# Fitting an antibody to a PqqD family protein

How can antibody loops grip a surface that mixes greasy side chains, exposed backbone and acidic residues? This site on a PqqD family protein from Sphingomonas posed that problem across its strands, loops and a helix.

Target sequence: MEHVEASKLMVRRGAGLIEAEVDGEMVGLHIQNGTCYSFNSTAAAIWKLVEDEKTLAEICAVLSDDFEIEADECEADVRVLLDDLASDGLVVLSAA

Starting antibody Fv: VH: EVQLLESGPELVRLGASVKVSCKASGYTDTVFLFYWVKQSHGKSLEWIGYIFDAFRYTSYNQKFKGKATLTVDKSSSTAFMHLNSLTSEDSAVYYCARQWSSFGGRYRVRYWGQGTSVTVSS VL: DIVMTQAAPSVPVTPGESVSISCRSSKSVLNENGVTVLYWFLQRPGQSPQLLIYRLSKRASGVPDRFSGSGSGTAFTLRISKVEAEDVGVYYCMQQLELPKTFGGGTKLDVK

This is the structural model for those sequences.
Amino acid sequence: MEHVEASKLMVRRGAGLIEAEVDGEMVGLHIQNGTCYSFNSTAAAIWKLVEDEKTLAEICAVLSDDFEIEADECEADVRVLLDDLASDGLVVLSAA
Amino acid sequence: EVQLLESGPELVRLGASVKVSCKASGYTDTVFLFYWVKQSHGKSLEWIGYIFDAFRYTSYNQKFKGKATLTVDKSSSTAFMHLNSLTSEDSAVYYCARQWSSFGGRYRVRYWGQGTSVTVSS
Amino acid sequence: DIVMTQAAPSVPVTPGESVSISCRSSKSVLNENGVTVLYWFLQRPGQSPQLLIYRLSKRASGVPDRFSGSGSGTAFTLRISKVEAEDVGVYYCMQQLELPKTFGGGTKLDVK
């Protein structure tokens, strides 16, 4: 993952997460692992973006514009978050 | 801080039913996910199932389908497990637990109740 | 169901020494991203279980560095370096790859 260039790192949703908005918060239940997750604003934005498979570069382009941050800083932060999501199987990472 | 308080010990007759409660206190979260674990006398742990109130979603270990029924009362922040048709094999300590993770925060929280001892008289 | 096996029911140890506790799974517990979904819990006498290690090697909040998890394939190890008296209890592995979640039979750490 960390050695794959942002334009070649594909991100798609993993199976098994169902999501809800409860009292203005985005939360999810992963049916297979039985864990409830809360989503901060960045994680919720990524989750919405990857409704269809996206590259890391595409995700960062949207997030850096929306959050008004430098592209390099955005990529580093998003990679950390994607690793966290992937570790629990909420997203699947692959090389294009 | 979140605490899970389970109902007190139960001594019940063969063939009867029992309902164990698990009340969440100090709770500010609006999401109710509880799972239950059985521990037979000093032995291994068995996962029973979970209930997620947001979608009224339940999942049971096949071993406990028909034995256990899980419900939640959101207004009192209390989860319940009903065990029917009790046999001596149902004698155990039953734990409720919550599992929570926050994306972007790297925070992992698991809370366990103190356990409810159920003894089925033969 | 994935069967989790802890072959040693107990392990004696003297405070200050190191110990390893083993766990095996009946099949791989890797998710789609190659992450091992293997957990360790400690149940101290008279207490409910508490989480020590998640996802093979990550320490839960407040767990000292002397606890470490490792493994590959279907074989996993919890290592406790420089054991302290308060480490007494029963250690359980658990898989969270698929339901039902399943636990090992437990290994009692008998600290003098």

Numbering runs sequentially along each chain. Every structure and outcome here was computed, and none was tested in the laboratory. Each round was compared with the baseline, the best design up to then.

## Round 1: heavy-chain Phe55Trp + light-chain Asn31Lys

Predicted affinity decreased. Phe55 in CDR-H2 had rested against target Ile18, Glu19 and Ala20, while Asn31 in CDR-L1 had hydrogen-bonded to the backbone of target Ala86 and Ser87. The variant could not be placed reliably, leaving its contacts unknown.

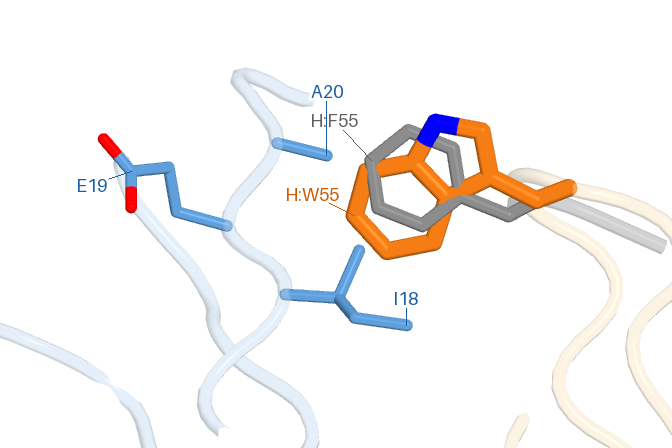
Heavy-chain Phe55Trp near target Ile18, Glu19 and Ala20, with the old side chain gray, the new one orange and the target blue. In every panel, a dashed line is a polar contact in that particular model; the description keeps to bonds found in a majority of the models.

## Round 2: heavy-chain Phe55Val + light-chain Asn33Trp

This pair was disfavored by the calculation. Asn33 in CDR-L1 had bonded to the backbone of target Ala86, Val91 and Leu93, a network tryptophan would struggle to reproduce, and valine shortened position 55. With the binding geometry again uncertain, no cause could be established.

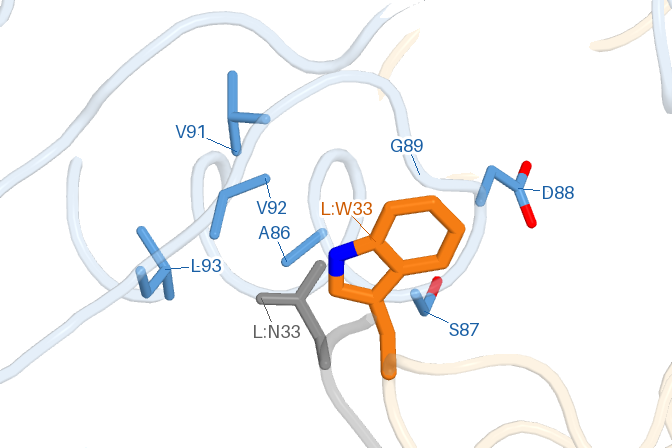
Light-chain Asn33Trp near target Ala86, Val91 and Leu93.

## Round 3: heavy-chain Ser101Ala + Gly104Pro

These CDR-H3 edits made a better predicted binder and entered the baseline. Ala101 kept serine's backbone bonds to target Cys36 and Ser38, which needed no hydroxyl. Pro104 settled against target Asn40, which glycine had only brushed, and may have stiffened the loop. Heavy-chain Arg106 took over salt bridging to target Asp84 from heavy-chain Arg108 and light-chain Arg55.

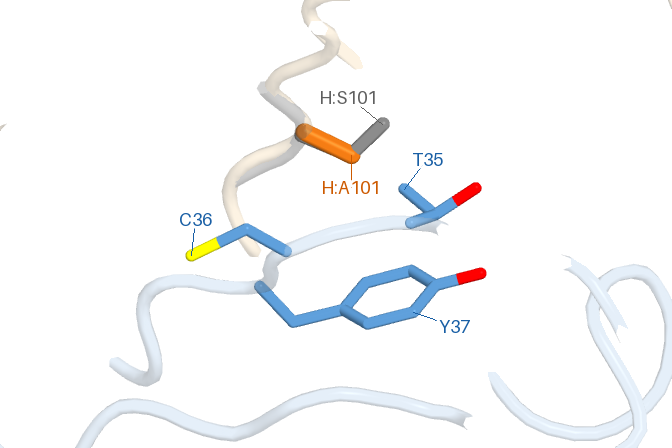
Heavy-chain Ser101Ala beside target Thr35, Cys36 and Tyr37.

## Round 4: heavy-chain Phe103Glu + light-chain Val35Tyr

Predicted affinity increased greatly, and both edits were kept. In CDR-L1, Tyr35 lay against target Ala86 and Ser87, where valine had hardly reached. In CDR-H3, Glu103 gave up phenylalanine's packing on target Tyr37, Leu81, Asp84, Leu85 and Leu90, and the heavy-chain Arg106 salt bridge vanished.

However, heavy-chain Pro104 now contacted target Tyr37 and Leu85. The loop may have reseated with proline covering the hydrophobic patch, though neither edit could be credited alone.

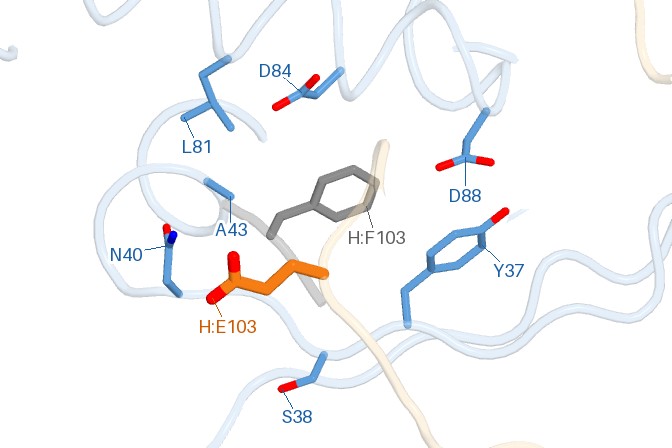
Heavy-chain Phe103Glu near target Tyr37, Ser38, Asn40 and Asp84.

## Round 5: heavy-chain Tyr50Asn + Gly105Glu

The result was a much poorer predicted binder. Tyr50 in CDR-H2 had covered target Leu29 and Gly34 and bonded to the Ile31 backbone; asparagine offered only a bond to Gly34. In CDR-H3, Glu105 lost glycine's backbone bond to target Asp88, and the backbone pairing of heavy-chain Ser102 with target Ser38 broke. Both loops seemed to suffer.

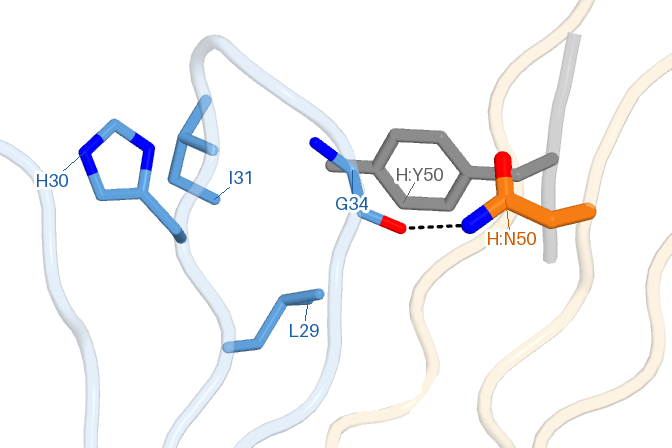
Heavy-chain Tyr50Asn beside target Leu29, Ile31 and Gly34.

## Round 6: heavy-chain Gln99Tyr + Arg108His

These CDR-H3 edits were computed to be unfavorable. Gln99 had touched target Thr35 and bonded to the Cys36 backbone, whereas tyrosine merely grazed Cys36. His108 traded arginine's packing on target Thr35 and Tyr37 for a hydrogen bond to Asp88. New bonds apparently did not offset the losses, which again included heavy-chain Ser102's pairing.

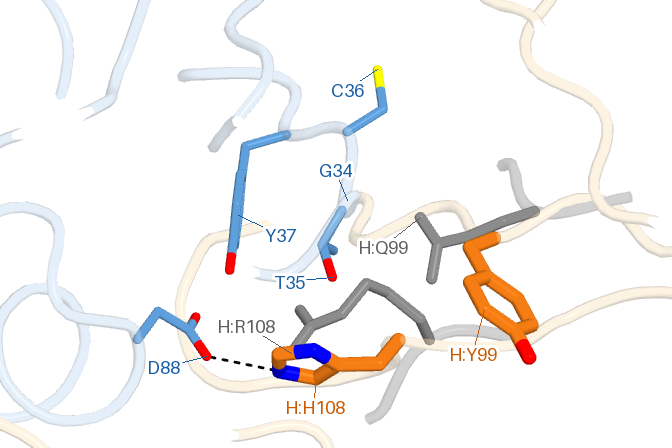
Heavy-chain Gln99Tyr + Arg108His among target Thr35, Cys36, Tyr37 and Asp88.

## Round 7: heavy-chain Phe52Leu + Gly105Asn

Predicted affinity decreased sharply. Leu52 in CDR-H2 retained target Leu29 and Cys36 but missed Gly28, which the flat ring had covered. Asn105 lost the bond to target Asp88, while heavy-chain Pro104 left target Tyr37 and Leu85, and Ser102 came unpaired. A side chain at 105 may have dislodged the loop.

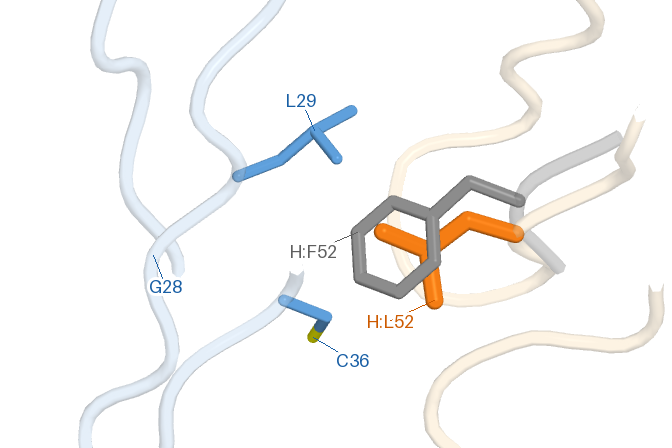
Heavy-chain Phe52Leu beside target Gly28, Leu29 and Cys36.

## Round 8: heavy-chain Gly105Ser + light-chain Arg55Ser

The calculation strongly disfavored this pair. Ser105 touched target Asp84 instead of bonding to Asp88, and heavy-chain Ser102 again lost its partner. In CDR-L2, Ser55 lacked arginine's reach to bond with target Ser87. Every Gly105 replacement had accompanied a large predicted loss, suggesting a need for glycine's small size or backbone freedom, although none was tested alone.

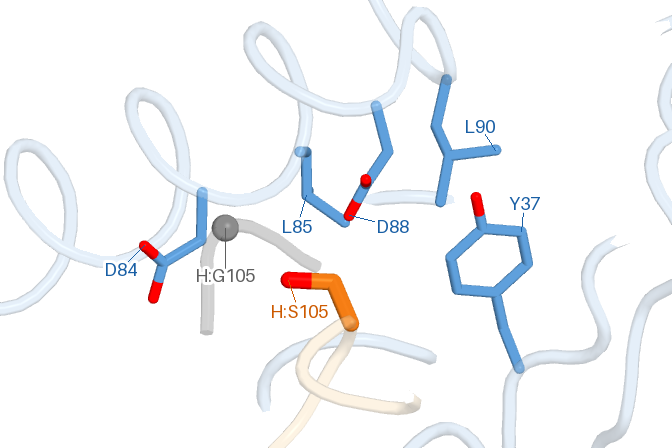
Heavy-chain Gly105Ser near target Asp84 and Asp88, with the old binder laid onto the new pose.

## Round 9: heavy-chain Ala54Val + light-chain Lys101Phe

This combination was favored by the calculation and became the baseline. Val54 in CDR-H2 packed against target Val22, and Phe101 in CDR-L3 spread across target Gln32, Asn33 and Gly34. Their predecessors had made only glancing contact, so both plausibly filled spare space with nonpolar surface.

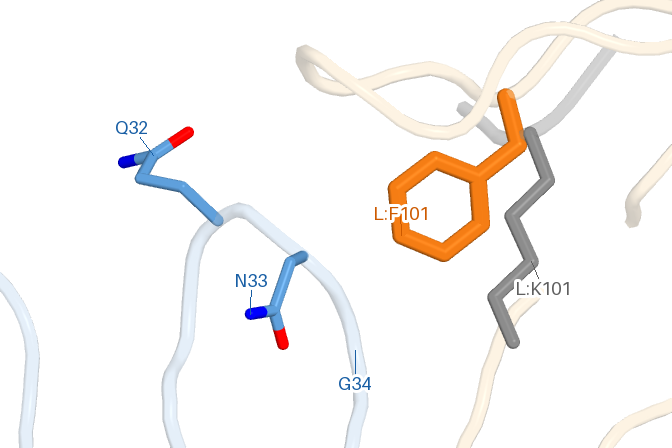
Light-chain Lys101Phe beside target Gln32, Asn33 and Gly34.

## Round 10: light-chain Asn31Ser + Asn33Tyr

These CDR-L1 edits gave a far poorer predicted binder. Ser31 made no lasting contact, and Tyr33 leaned on target Gly89 and Val92. The asparagines' bonds to the backbone of target Ala86, Ser87, Val91 and Leu93 disappeared, as did light-chain Glu32's salt bridge to target Arg12. Packing seemed a poor substitute for amides matched to exposed backbone.

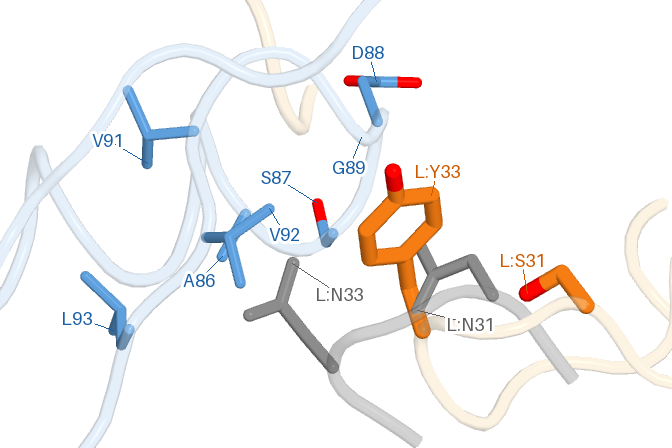
Light-chain Asn31Ser + Asn33Tyr near target Ala86, Ser87, Val91, Val92 and Leu93.

## Round 11: light-chain Arg55Ser + Phe101Asn

Predicted affinity decreased. Ser55 lost hold of target Ser87, and Asn101 only skimmed target Asn33, uncovering the loop that phenylalanine had spanned. Both replacements were probably too small for their gaps.

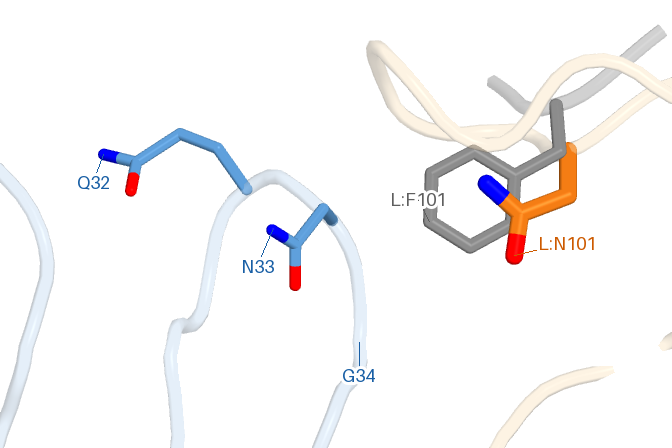
Light-chain Phe101Asn beside target Gln32, Asn33 and Gly34.

## Round 12: heavy-chain Val31Phe + Leu33His

The calculation disfavored these CDR-H1 edits. Phe31 kept target Val27 but lost Val22, despite its size. His33 exchanged leucine's packing on target Leu29 and Thr35 for contact with Cys36 and a bond to the Gly34 backbone. Aliphatic side chains seemed the better fit here.

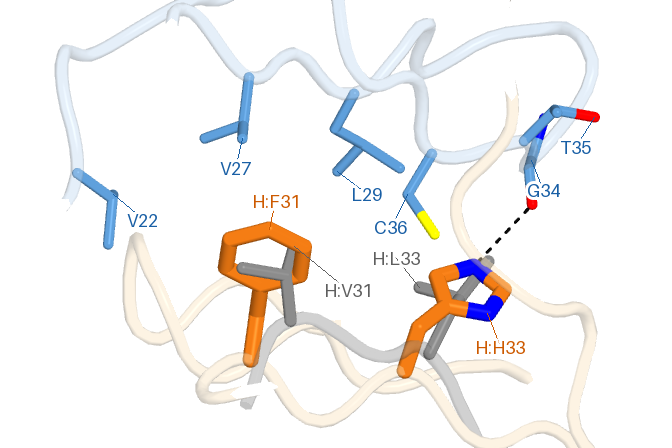
Heavy-chain Val31Phe + Leu33His among target Val22, Val27, Leu29 and Gly34.

## Round 13: heavy-chain Val109Asn + light-chain Val37Phe

Predicted affinity was essentially unchanged, so the baseline stayed. Position 109 in CDR-H3 had no stable target contact in either form. Phe37 in CDR-L1 newly reached target Asn33 and Asp88, and light-chain Arg55 formed a salt bridge with Asp88. The contacts did not explain why no gain followed.

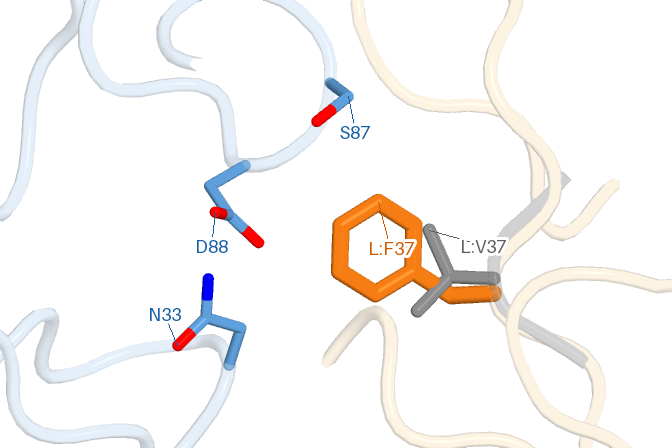
Light-chain Val37Phe near target Asn33, Ser87 and Asp88.

## Round 14: light-chain Leu99Trp + Phe101Asn

This CDR-L3 pair was computed to be unfavorable. Trp99 kept packing on target Gln32 and bonded to its backbone, but lost leucine's contact with Ile31. Asn101 again made only faint contact, consistent with this target loop preferring a broad ring.

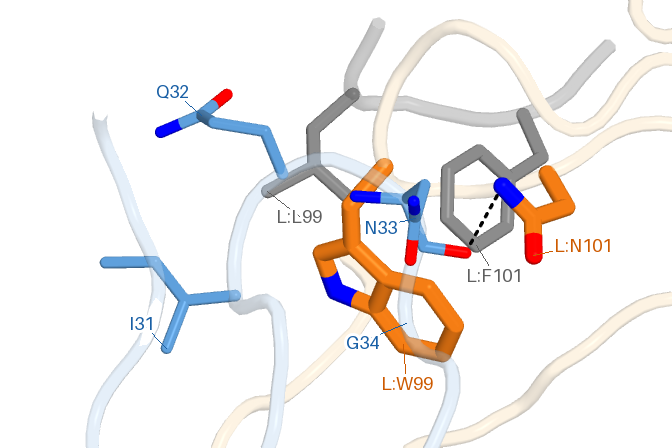
Light-chain Leu99Trp + Phe101Asn beside target Ile31, Gln32, Asn33 and Gly34.

## Round 15: heavy-chain Leu33Gln + Phe55Trp

The variant was a poorer predicted binder. Like histidine, Gln33 bonded to the target Gly34 backbone but abandoned Leu29 and Thr35. Trp55 covered the same target residues as phenylalanine, while heavy-chain Val54 slipped off target Val22. Lost nonpolar packing was a plausible cause.

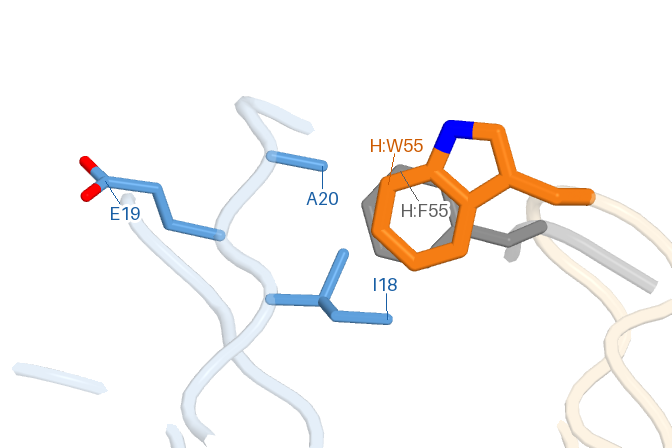
Heavy-chain Phe55Trp against target Ile18, Glu19 and Ala20.

## What this target wants

The best design came from round 9, with a confidently modelled interface and far higher predicted affinity than the start. It carried heavy-chain Ala54Val + Ser101Ala + Phe103Glu + Gly104Pro and light-chain Val35Tyr + Lys101Phe.

Final sequence: VH: EVQLLESGPELVRLGASVKVSCKASGYTDTVFLFYWVKQSHGKSLEWIGYIFDVFRYTSYNQKFKGKATLTVDKSSSTAFMHLNSLTSEDSAVYYCARQWASEPGRYRVRYWGQGTSVTVSS VL: DIVMTQAAPSVPVTPGESVSISCRSSKSVLNENGYTVLYWFLQRPGQSPQLLIYRLSKRASGVPDRFSGSGSGTAFTLRISKVEAEDVGVYYCMQQLELPFTFGGGTKLDVK

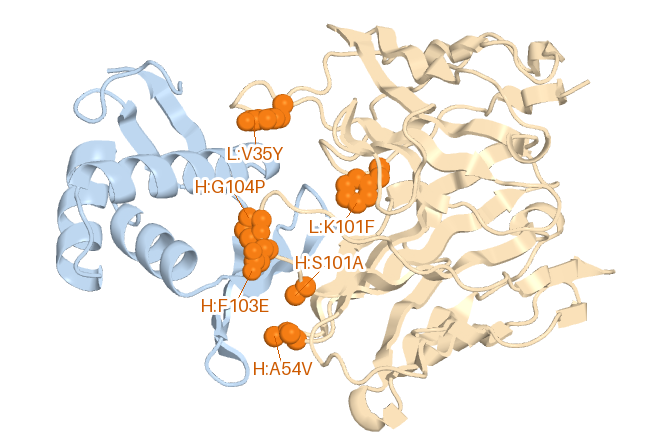
The final complex, with the target pale blue, the antibody pale orange and changed side chains as orange spheres.

Edits came in pairs, so single-position preferences remain inferences. Over the target's strands, the predictions favored aliphatic heavy-chain Val31, Leu33 and Val54 with aromatic Tyr50, Phe52 and Phe55. In CDR-H3, they favored Gln99 bonding to target Cys36, a small Ala101, Ser102 paired with target Ser38, Pro104 on the hydrophobic patch and glycine at 105.

On the light chain, they favored Asn31 and Asn33 for exposed target backbone, Glu32 opposite target Arg12, Tyr35 and Arg55 against target Ser87, and Leu99 and Phe101 over the target's Ile31 to Gly34 loop.

The calculations argued against adding a side chain at heavy-chain 105, making heavy-chain 33 polar, replacing the light-chain asparagines, or shrinking residues that bridged a gap.